Designing a minibinder against nucleoside 2-deoxyribosyltransferase

The target is nucleoside 2-deoxyribosyltransferase from Herbaspirillum.

Target sequence: MNLPRIYLAGPDVFKRDYPQHKRNARRWCAELGLVALCPGDDEVVGDTRAAVSRGIFEINLALLDSADYVVANLANFRGHEPDSGTVFEIGYAIGRGKKVWGYNTPQHDLLSQIPQGEPGHCRDGMQIEDFGLPRNLMLAHSCELVDGDLSACLLKVARWHANRH

Starting binder: MKEKYINMVLINNVGESVAEAYMVLLKKKIKDSDYSEEELEELKEEAADDYIDEVREVANADDHEEKLEELKEEFDESFEEIIEEVK

Modelled complex:
């Protein structure tokens, strides 16, 4: 019996209550016939902080390699862009030929989201993408964008998987 | 050493997720059918073997047989809890 494995990319690992987030995600996946692959965190132990950080990286790549699908939290994280670690994991997954869904995407295009200095430019003077997309075009085209949160996204993944198998 | 430790962490992470998925599936299966005690024991043994096989698909567990035995024991305990719940 092979249940599809879903890597859960996102800044959710930085939540104080990440253990509860993991329990919720595993439960939601299980109820849909999916296996949650949750990014590693403090459970990785090492002699130094550098060893711990490399261990987390290696664990997360191993989880990504074993995943059938990826879901990625595209919410703003520490600014007007998604978590950079999540973006890296999307790129890795796409390079491995894995289908990715993005959730928590902002409702409006980048021009509406990003504070402007001069028209069409952010306050640092850099041009803002103007394609009517809610995220950078690399993310908007690499991910199937889902309206809603993680649980809404997982439902779409489960339905997509069932229609193909 | 580091590879062995990383594999242990992978086994734990994946084992928890696969077990959760199996318990949901098995709970539905037991609720939908009238299994004898002998049939429940056979289902438990088959499901536990499948569970361990799926963990091995994700993580190299060659040097982690003791850990896999611990996972199987925990799986068996969770299965018994499901039986008690659906009684």
């Amino acid at each position: 019996m092979n249940l599809p494995r879903i890597y859960l990319a996102g800044p959710d690992v930085f939540k104080r209550d990440y253990p509860q987030h993991k329990r919720n995600a595993r439960r939601w996946c299980a109820e849909l016939g999916l296996v949650a692959l949750c990014p590693g965190d403090d459970e990785v132990v090492g002699d130094t902080r550098a060893a711990v950080s490399r261990g987390i990286f290696e664990i997360n790549l191993a989880l990504l390699d074993s995943a059938d699908y990826v879901v990625a939290n595209l919410a703003n994280f520490r600014g007007h862009e998604p978590d950079s670690g999540t973006v890296f994991e999307i790129g890795y997954a796409i390079g491995r030929g894995k289908k990715v869904w993005g959730y928590n995407t902002p409702q409006h295009d980048l021009l509406s989201q990003i504070p402007q200095g001069e028209p069409g430019h952010c306050r640092d003077g850099m041009q803002i993408e103007d394609f009517g997309l809610p995220r950078n075009l690399m993310l908007a085209h690499s991910c199937e964008l889902v309206d809603g949160d993680l649980s809404a996204c997982l439902l779409k993944v489960a339905r997509w998987h069932a229609n193909r198998h | 050493m580091k590879e062995k430790y990383i594999n242990m962490v992978l086994i734990n992470n994946v084992g928890e997720s696969v077990a959760e998925a199996y318990m949901v599936l098995l709970k539905k299966k037991i609720k939908d059918s009238d299994y004898s005690e002998e049939e429940l024991e056979e289902l438990k043994e088959e499901a536990a073997d499948d569970y361990i096989d799926e963990v091995r698909e994700v993580a190299n567990a060659d040097d982690h047989e003791e850990k896999l035995e611990e996972l199987k024991e925990e799986f068996d305990e969770s299965f018994e809890e499901i039986i008690e719940e659906v009684k």

All structures and binding outcomes here are computed predictions, not measurements.

1. The first variant is E54->S/H64->M. In the binder's second helix, E54 only grazes target M1, N2 and L3, while loop residue H64 has no lasting contact. The variant behaves as an improved binder in the model and becomes the best design so far. S54 makes a backbone hydrogen bond with target R5, and M64 stays unengaged. Serine may fit more easily here, but neither mutation is tested alone.

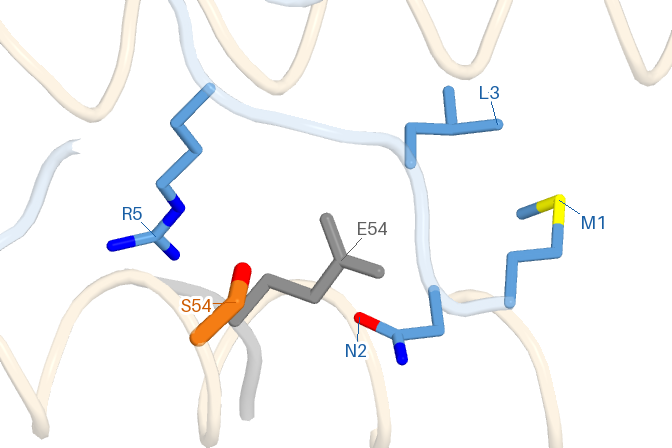
E54->S beside target M1, N2, L3 and R5, with the old side chain gray, the new one orange and target residues blue. Here and below, any dashes link polar atoms that lie close in one sampled model; the text goes by what most predictions agree on, which may be fewer bonds.

2. Next is N13->S/S54->E. N13, in the first helix, hydrogen-bonds to target E43 and the C38 backbone, and S54 bonds to target R5. Should the pair be adopted, the target is expected to be held about equally tightly, so the best design so far stays. S13 hydrogen-bonds to target R26 and E54 forms a salt bridge with target R5, perhaps making up for the lost bonds.

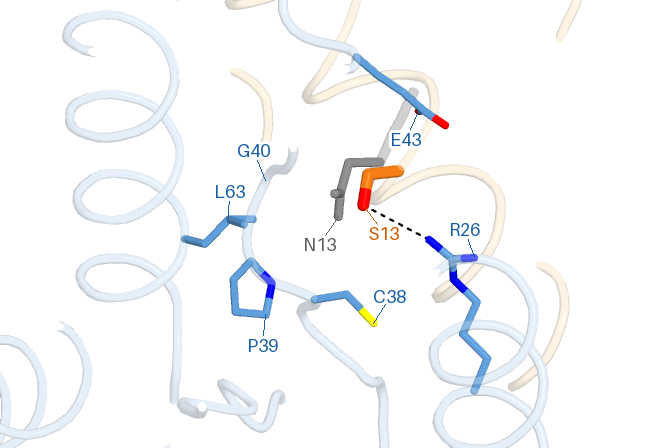
N13->S with target R26, C38, E43 and L63.

3. Y5->V/I6->W alters the start of the first helix, where Y5 bonds to the target backbone at E43 and V45, and I6 rests on target I59. Predicted affinity stands below that of the best design so far. W6 spreads across target G55, E58 and I59, but V5 has no stable partner. The added surface may not repay the loss of tyrosine's bonds.

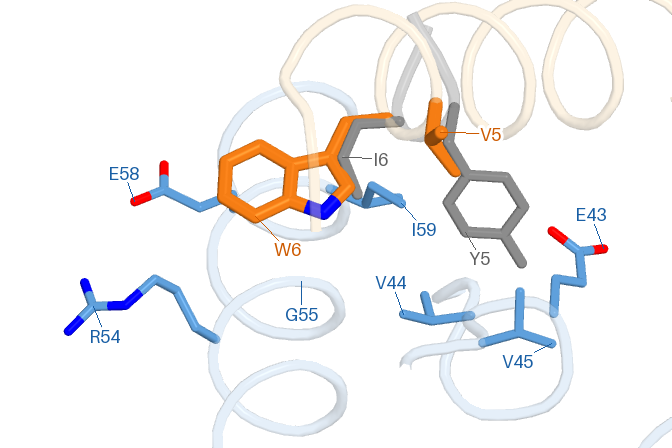
Y5->V/I6->W with target E43, V45, G55, E58 and I59.

4. K2->R/A47->M changes a loop lysine with no regular target contact and a second-helix alanine that just brushes target M1. The variant is modelled as roughly equivalent to the best design so far and is not kept. Neither new side chain engages the target, which probably explains the lack of effect.

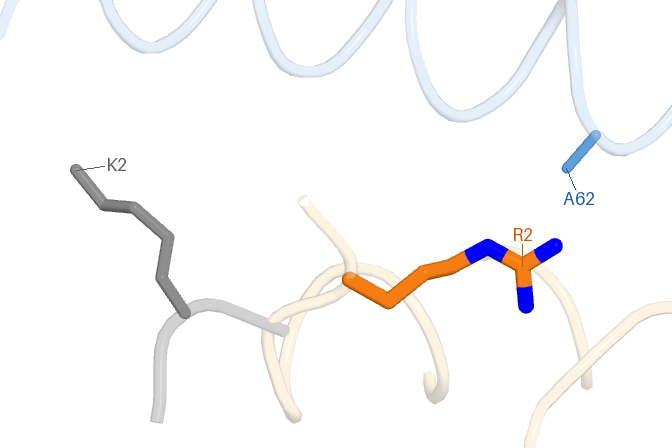
K2->R with target A62, the old binder overlaid on the new pose.

5. In Y22->Q/S54->W, the outgoing tyrosine touches target M1 and L3 and bonds to the M1 backbone, while the serine bonds to target R5. With these mutations, the target is predicted to be held more weakly. W54 reaches target M1, N2, L3 and V35, but Q22 only skims M1. Losing the ring at 22, crowding at 54, or both could be responsible.

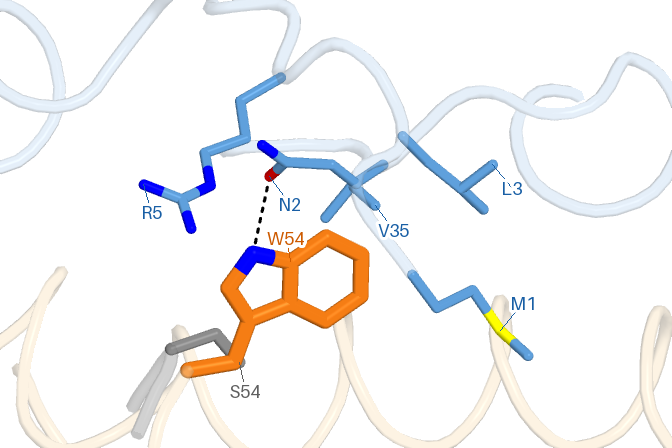
S54->W with target M1, N2, L3, R5 and V35.

6. N13->R/L25->Q replaces the asparagine that meets target C38, E43 and L63, and a first-helix leucine lying against target M1 and L3. Computed affinity stands above that of the best design so far, and both mutations carry forward. R13 hydrogen-bonds to the target backbone at C38, G40 and D42, and Q25 does so at A30 and E31. Both side chains are long hydrogen-bond donors, which likely suits exposed carbonyls in a loop and at a helix end.

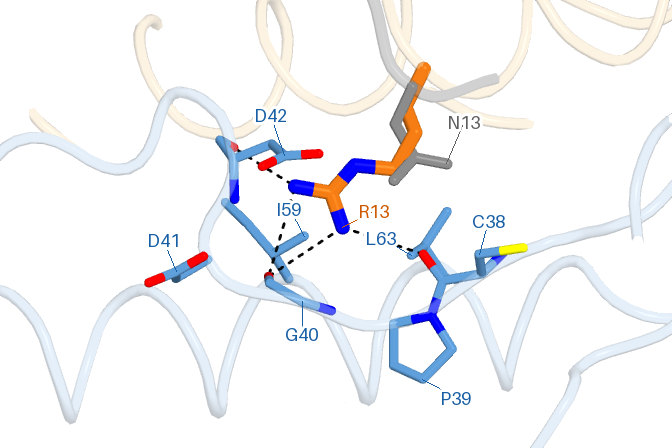
N13->R with target C38, G40, D42 and L63.

7. R13->V/S17->Y exchanges that loop-binding arginine along with S17, which bonds to the backbone of target A36. The model treats this variant as a compromised binder. V13 touches target D42, and Y17 hydrogen-bonds to target R26 and D41. The backbone bonds from both positions are gone, and the new contacts seem a poor substitute.

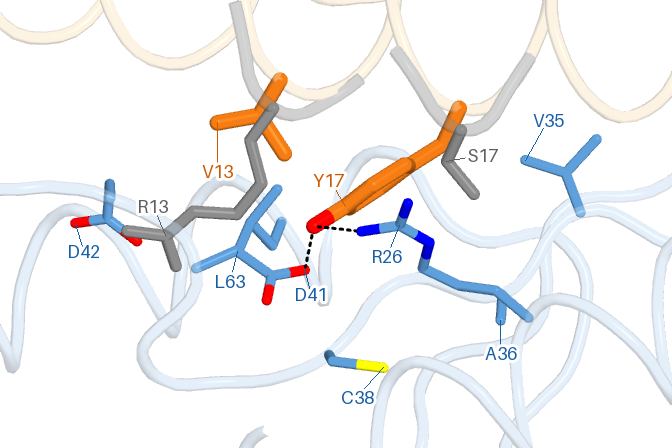
R13->V/S17->Y with target R26, A36, C38, D41 and D42.

8. L10->F/A21->I enlarges two nonpolar residues of the first helix: L10 sits on target A62 and L63, and A21 on target A30 and V35. Should this be adopted, the predicted hold on the target will be far weaker. F10 meets target L63 and S66, I21 adds target L3, and binder Y22 loses target M1. The extra bulk may disturb a close fit.

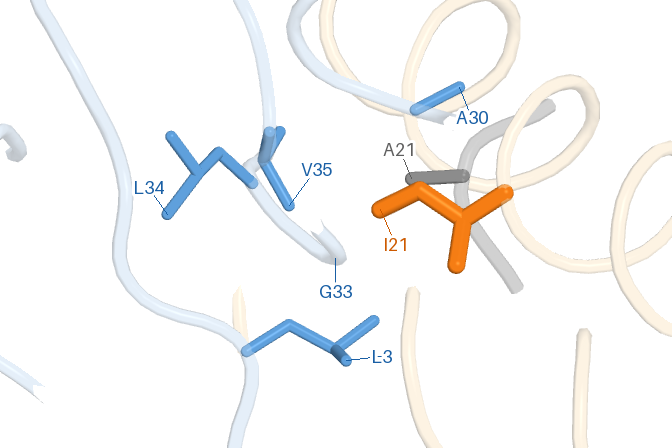
A21->I with target L3, A30 and V35.

9. Y22->I/K28->Y swaps the tyrosine on target M1 and L3 and a first-helix lysine that salt-bridges target E31. Expected affinity stands about level with that of the best design so far, which is retained. I22 still touches target M1, and Y28 lies against target E31 and hydrogen-bonds to it. Each position keeps a partner, which may be enough.

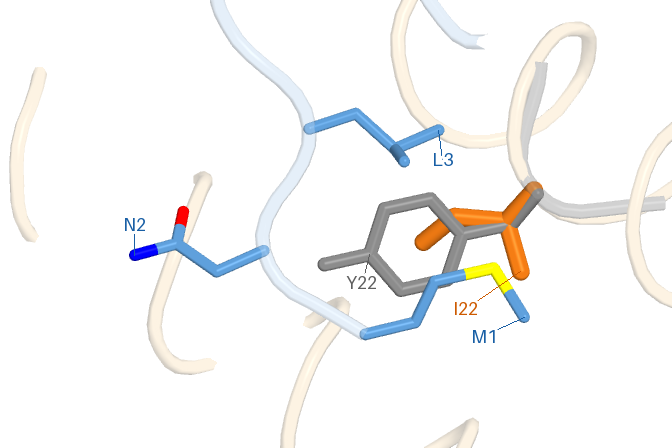
Y22->I with target M1, N2 and L3.

10. E16->N/E20->R changes the first-helix glutamates that form salt bridges with target R26. The variant behaves as a poorer binder in the prediction. N16 loses touch with the target, and R20 lies against target R26. Putting a positive charge where negative ones paired with an arginine is the likely cost.

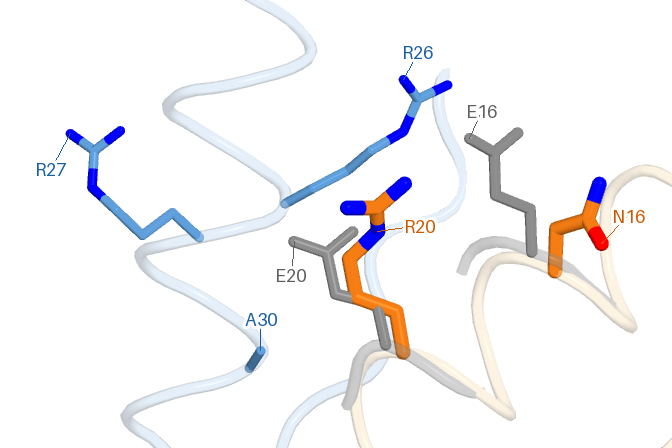
E16->N/E20->R with target R26, R27 and A30.

11. A21->M/V24->D acts where A21 contacts target A30 and V35, and V24 contacts target A30 and E31. With this pair, the target is expected to be held more weakly. M21 reaches target L3, A30 and G33, D24 finds no partner, and the binder shifts, with R13 losing its bonds to target G40 and D42. Methionine may be too large, and aspartate may be repelled by target E31.

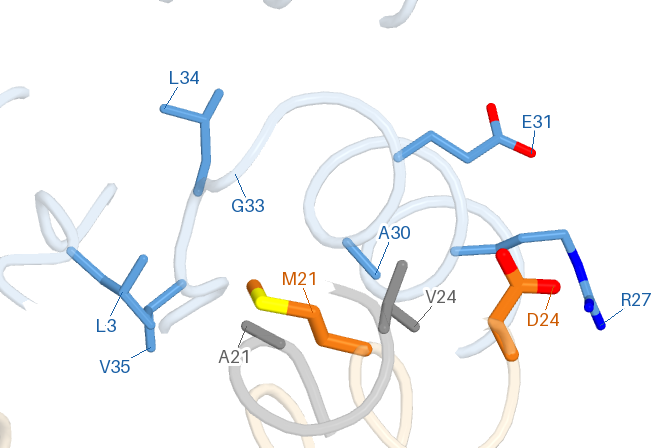
A21->M/V24->D with target L3, A30, E31, G33 and V35.

12. Next comes Y5->E/I6->R. By now Y5 has no persistent contact, while I6 leans on target E58 and I59. Predicted affinity stands above that of the best design so far, so both mutations are kept. R6 maintains contact with target I59 and adds a salt bridge to E58, whereas E5 merely grazes target V45. The new charge pair is a plausible cause, though its effect is not isolated.

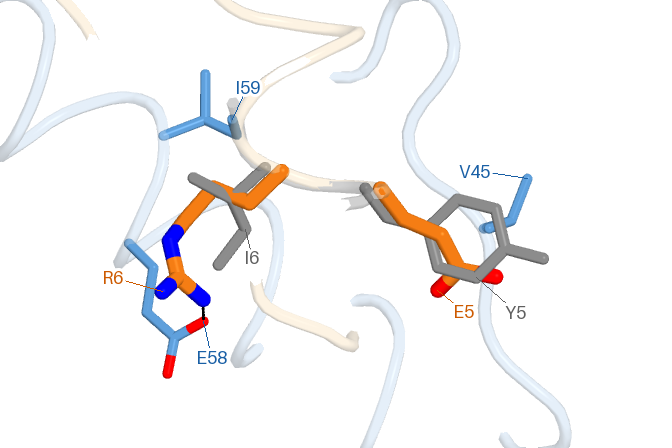
Y5->E/I6->R with target V45, E58 and I59.

13. R13->S/D63->N replaces the arginine bonded to target C38, G40 and D42, plus a loop aspartate without a target partner. The variant is computed to be a compromised binder. S13 only brushes target C38, E43 and L63, and N63 remains uninvolved. Serine is probably too short to span the loop backbone as arginine does.

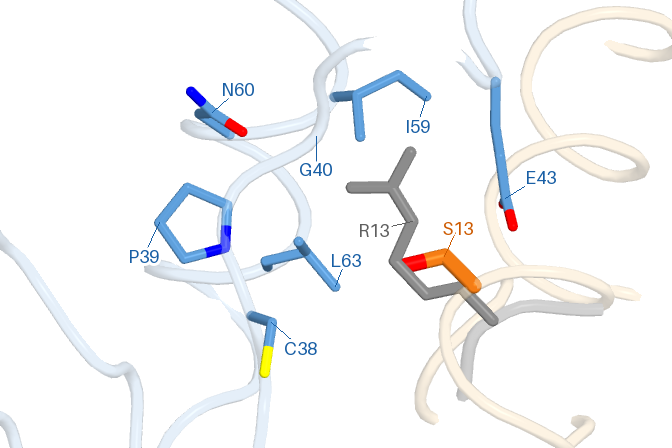
R13->S with target C38, G40, E43 and L63.

14. V18->E is a single mutation in the first helix, where valine touches target V35. Should it be adopted, the model says, the target will be held more tightly, and it is carried forward. E18 keeps the V35 contact and forms a salt bridge with target R5, which also hydrogen-bonds to binder S54. The gain belongs to this mutation, likely because glutamate preserves the packing while supplying a complementary charge.

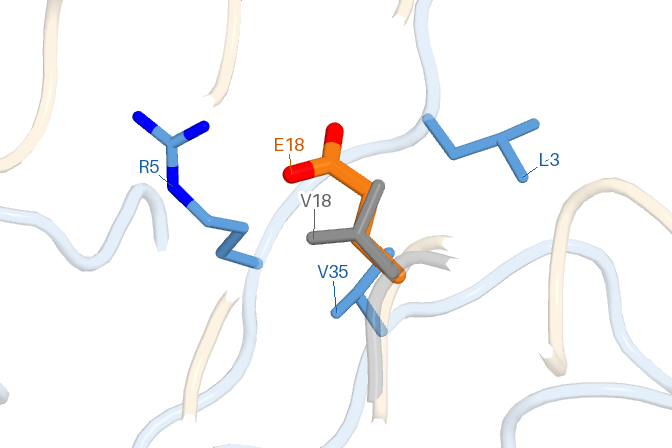
V18->E with target L3, R5 and V35.

15. R6->W/Q25->F puts aromatic rings in place of R6, paired with target E58, and Q25, which touches target M1, L3 and G33 and bonds to the A30 and E31 backbone. Modelled affinity stands far below that of the best design so far. W6 covers target G55, E58 and I59 without a salt bridge, and F25 retains only target M1. Nonpolar bulk apparently cannot replace these polar links.

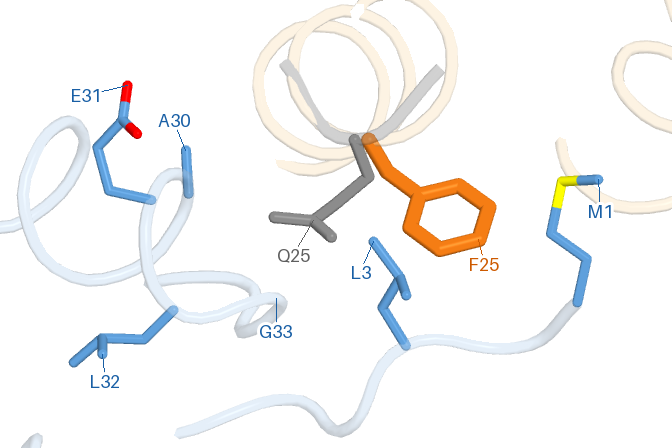
Q25->F with target M1, L3, A30, E31 and G33.

16. L10->F/Q25->V revisits the leucine on target A62 and L63 and the glutamine bonded to target A30 and E31. This variant behaves as a weaker binder in the model. F10 adds target S66, while V25 touches target M1 and L3. Valine's side chain cannot hydrogen-bond, which may explain the drop, though phenylalanine could contribute.

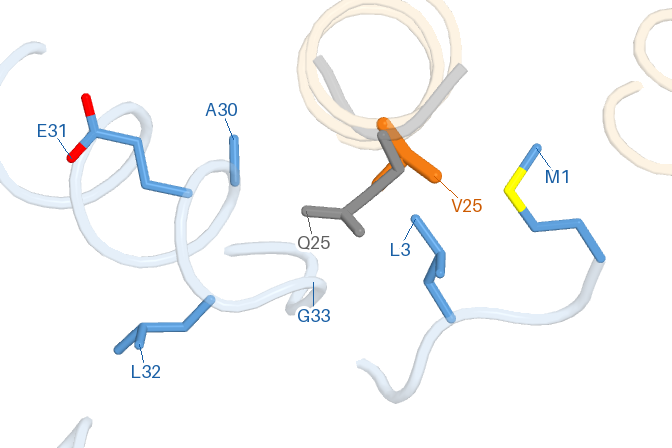
Q25->V with target M1, L3, A30 and E31.

17. L10->W/E18->Q changes that same leucine on target A62 and L63, and the glutamate paired with target R5. With both in place, the target is predicted to be held far more weakly. W10 extends to target S66, which binder V58 no longer touches, and Q18 offers target R5 a hydrogen bond instead of a salt bridge. Crowding and the lost charge may both matter.

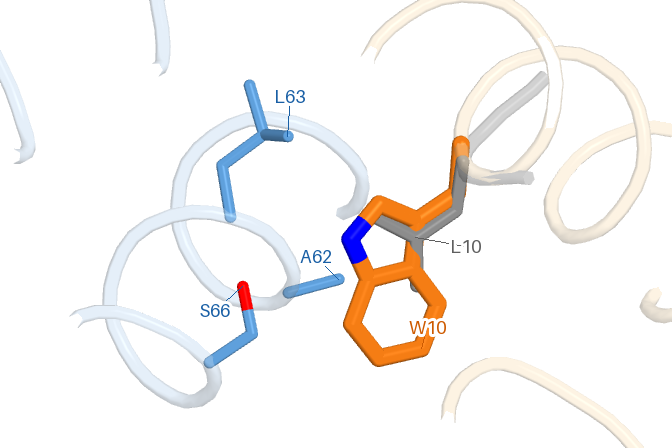
L10->W with target A62, L63 and S66.

18. E18->W/Q25->Y replaces the glutamate on target R5 and V35 and the glutamine that bonds to target A30 and E31. Computed affinity stands far below that of the best design so far. W18 lies against target R5 and V35 with no charge pairing, and Y25 contacts only target M1. The missing salt bridge and backbone bonds are the likely reasons.

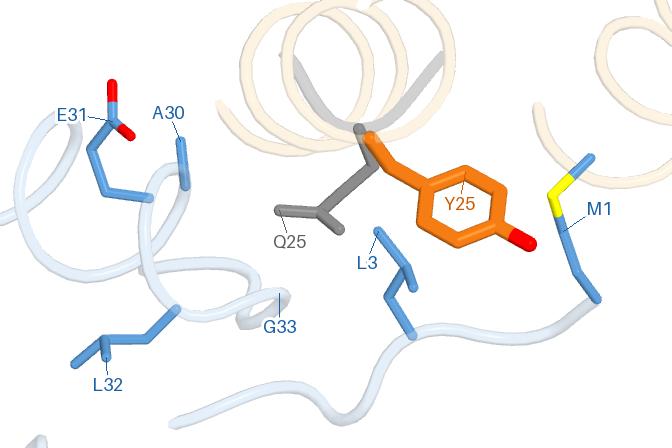
Q25->Y with target M1, L3, A30, E31 and G33.

The best design overall is variant 14, which carries Y5->E/I6->R/N13->R/V18->E/L25->Q/E54->S/H64->M. It is predicted to bind far better than the starting design, and its interface is modelled with confidence.

Final binder: MKEKERNMVLINRVGESEAEAYMVQLKKKIKDSDYSEEELEELKEEAADDYIDSVREVANADDMEEKLEELKEEFDESFEEIIEEVK

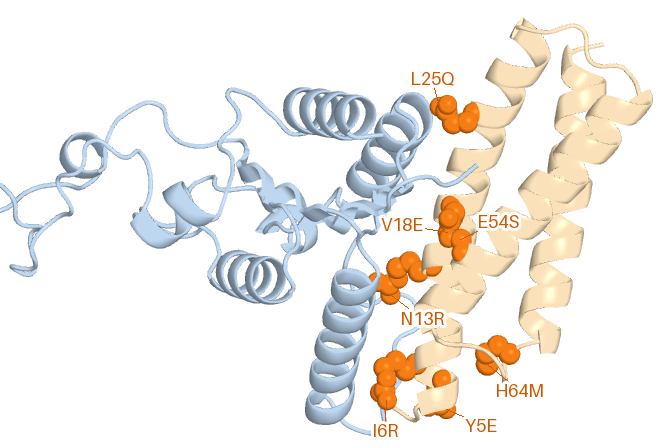
The final complex, with the target pale blue, the binder pale orange and side chains that differ from the start as orange spheres.

The predictions favor an interface carried mainly by the binder's first helix, with charges that complement the target's: arginine at 6 for target E58, glutamate at 18 for target R5, and glutamates at 16 and 20 for target R26. They also favor long donors that reach the target backbone, namely arginine at 13 for the loop from C38 to D42 and glutamine at 25 for A30 and E31. Only V18->E is tested alone, so the other preferences are inferred from paired mutations.

Between these polar anchors, the models prefer modest nonpolar side chains on the binder: leucine at 10, alanine at 21 and valine at 24. Positions 22 and 28 appear to tolerate changes that preserve contact, and 54 seems to accept serine or glutamate. The predictions argue against aromatic rings at 6, 10, 18 or 25, extra bulk at 21, short side chains at 13, and like charges facing target R26 or E31.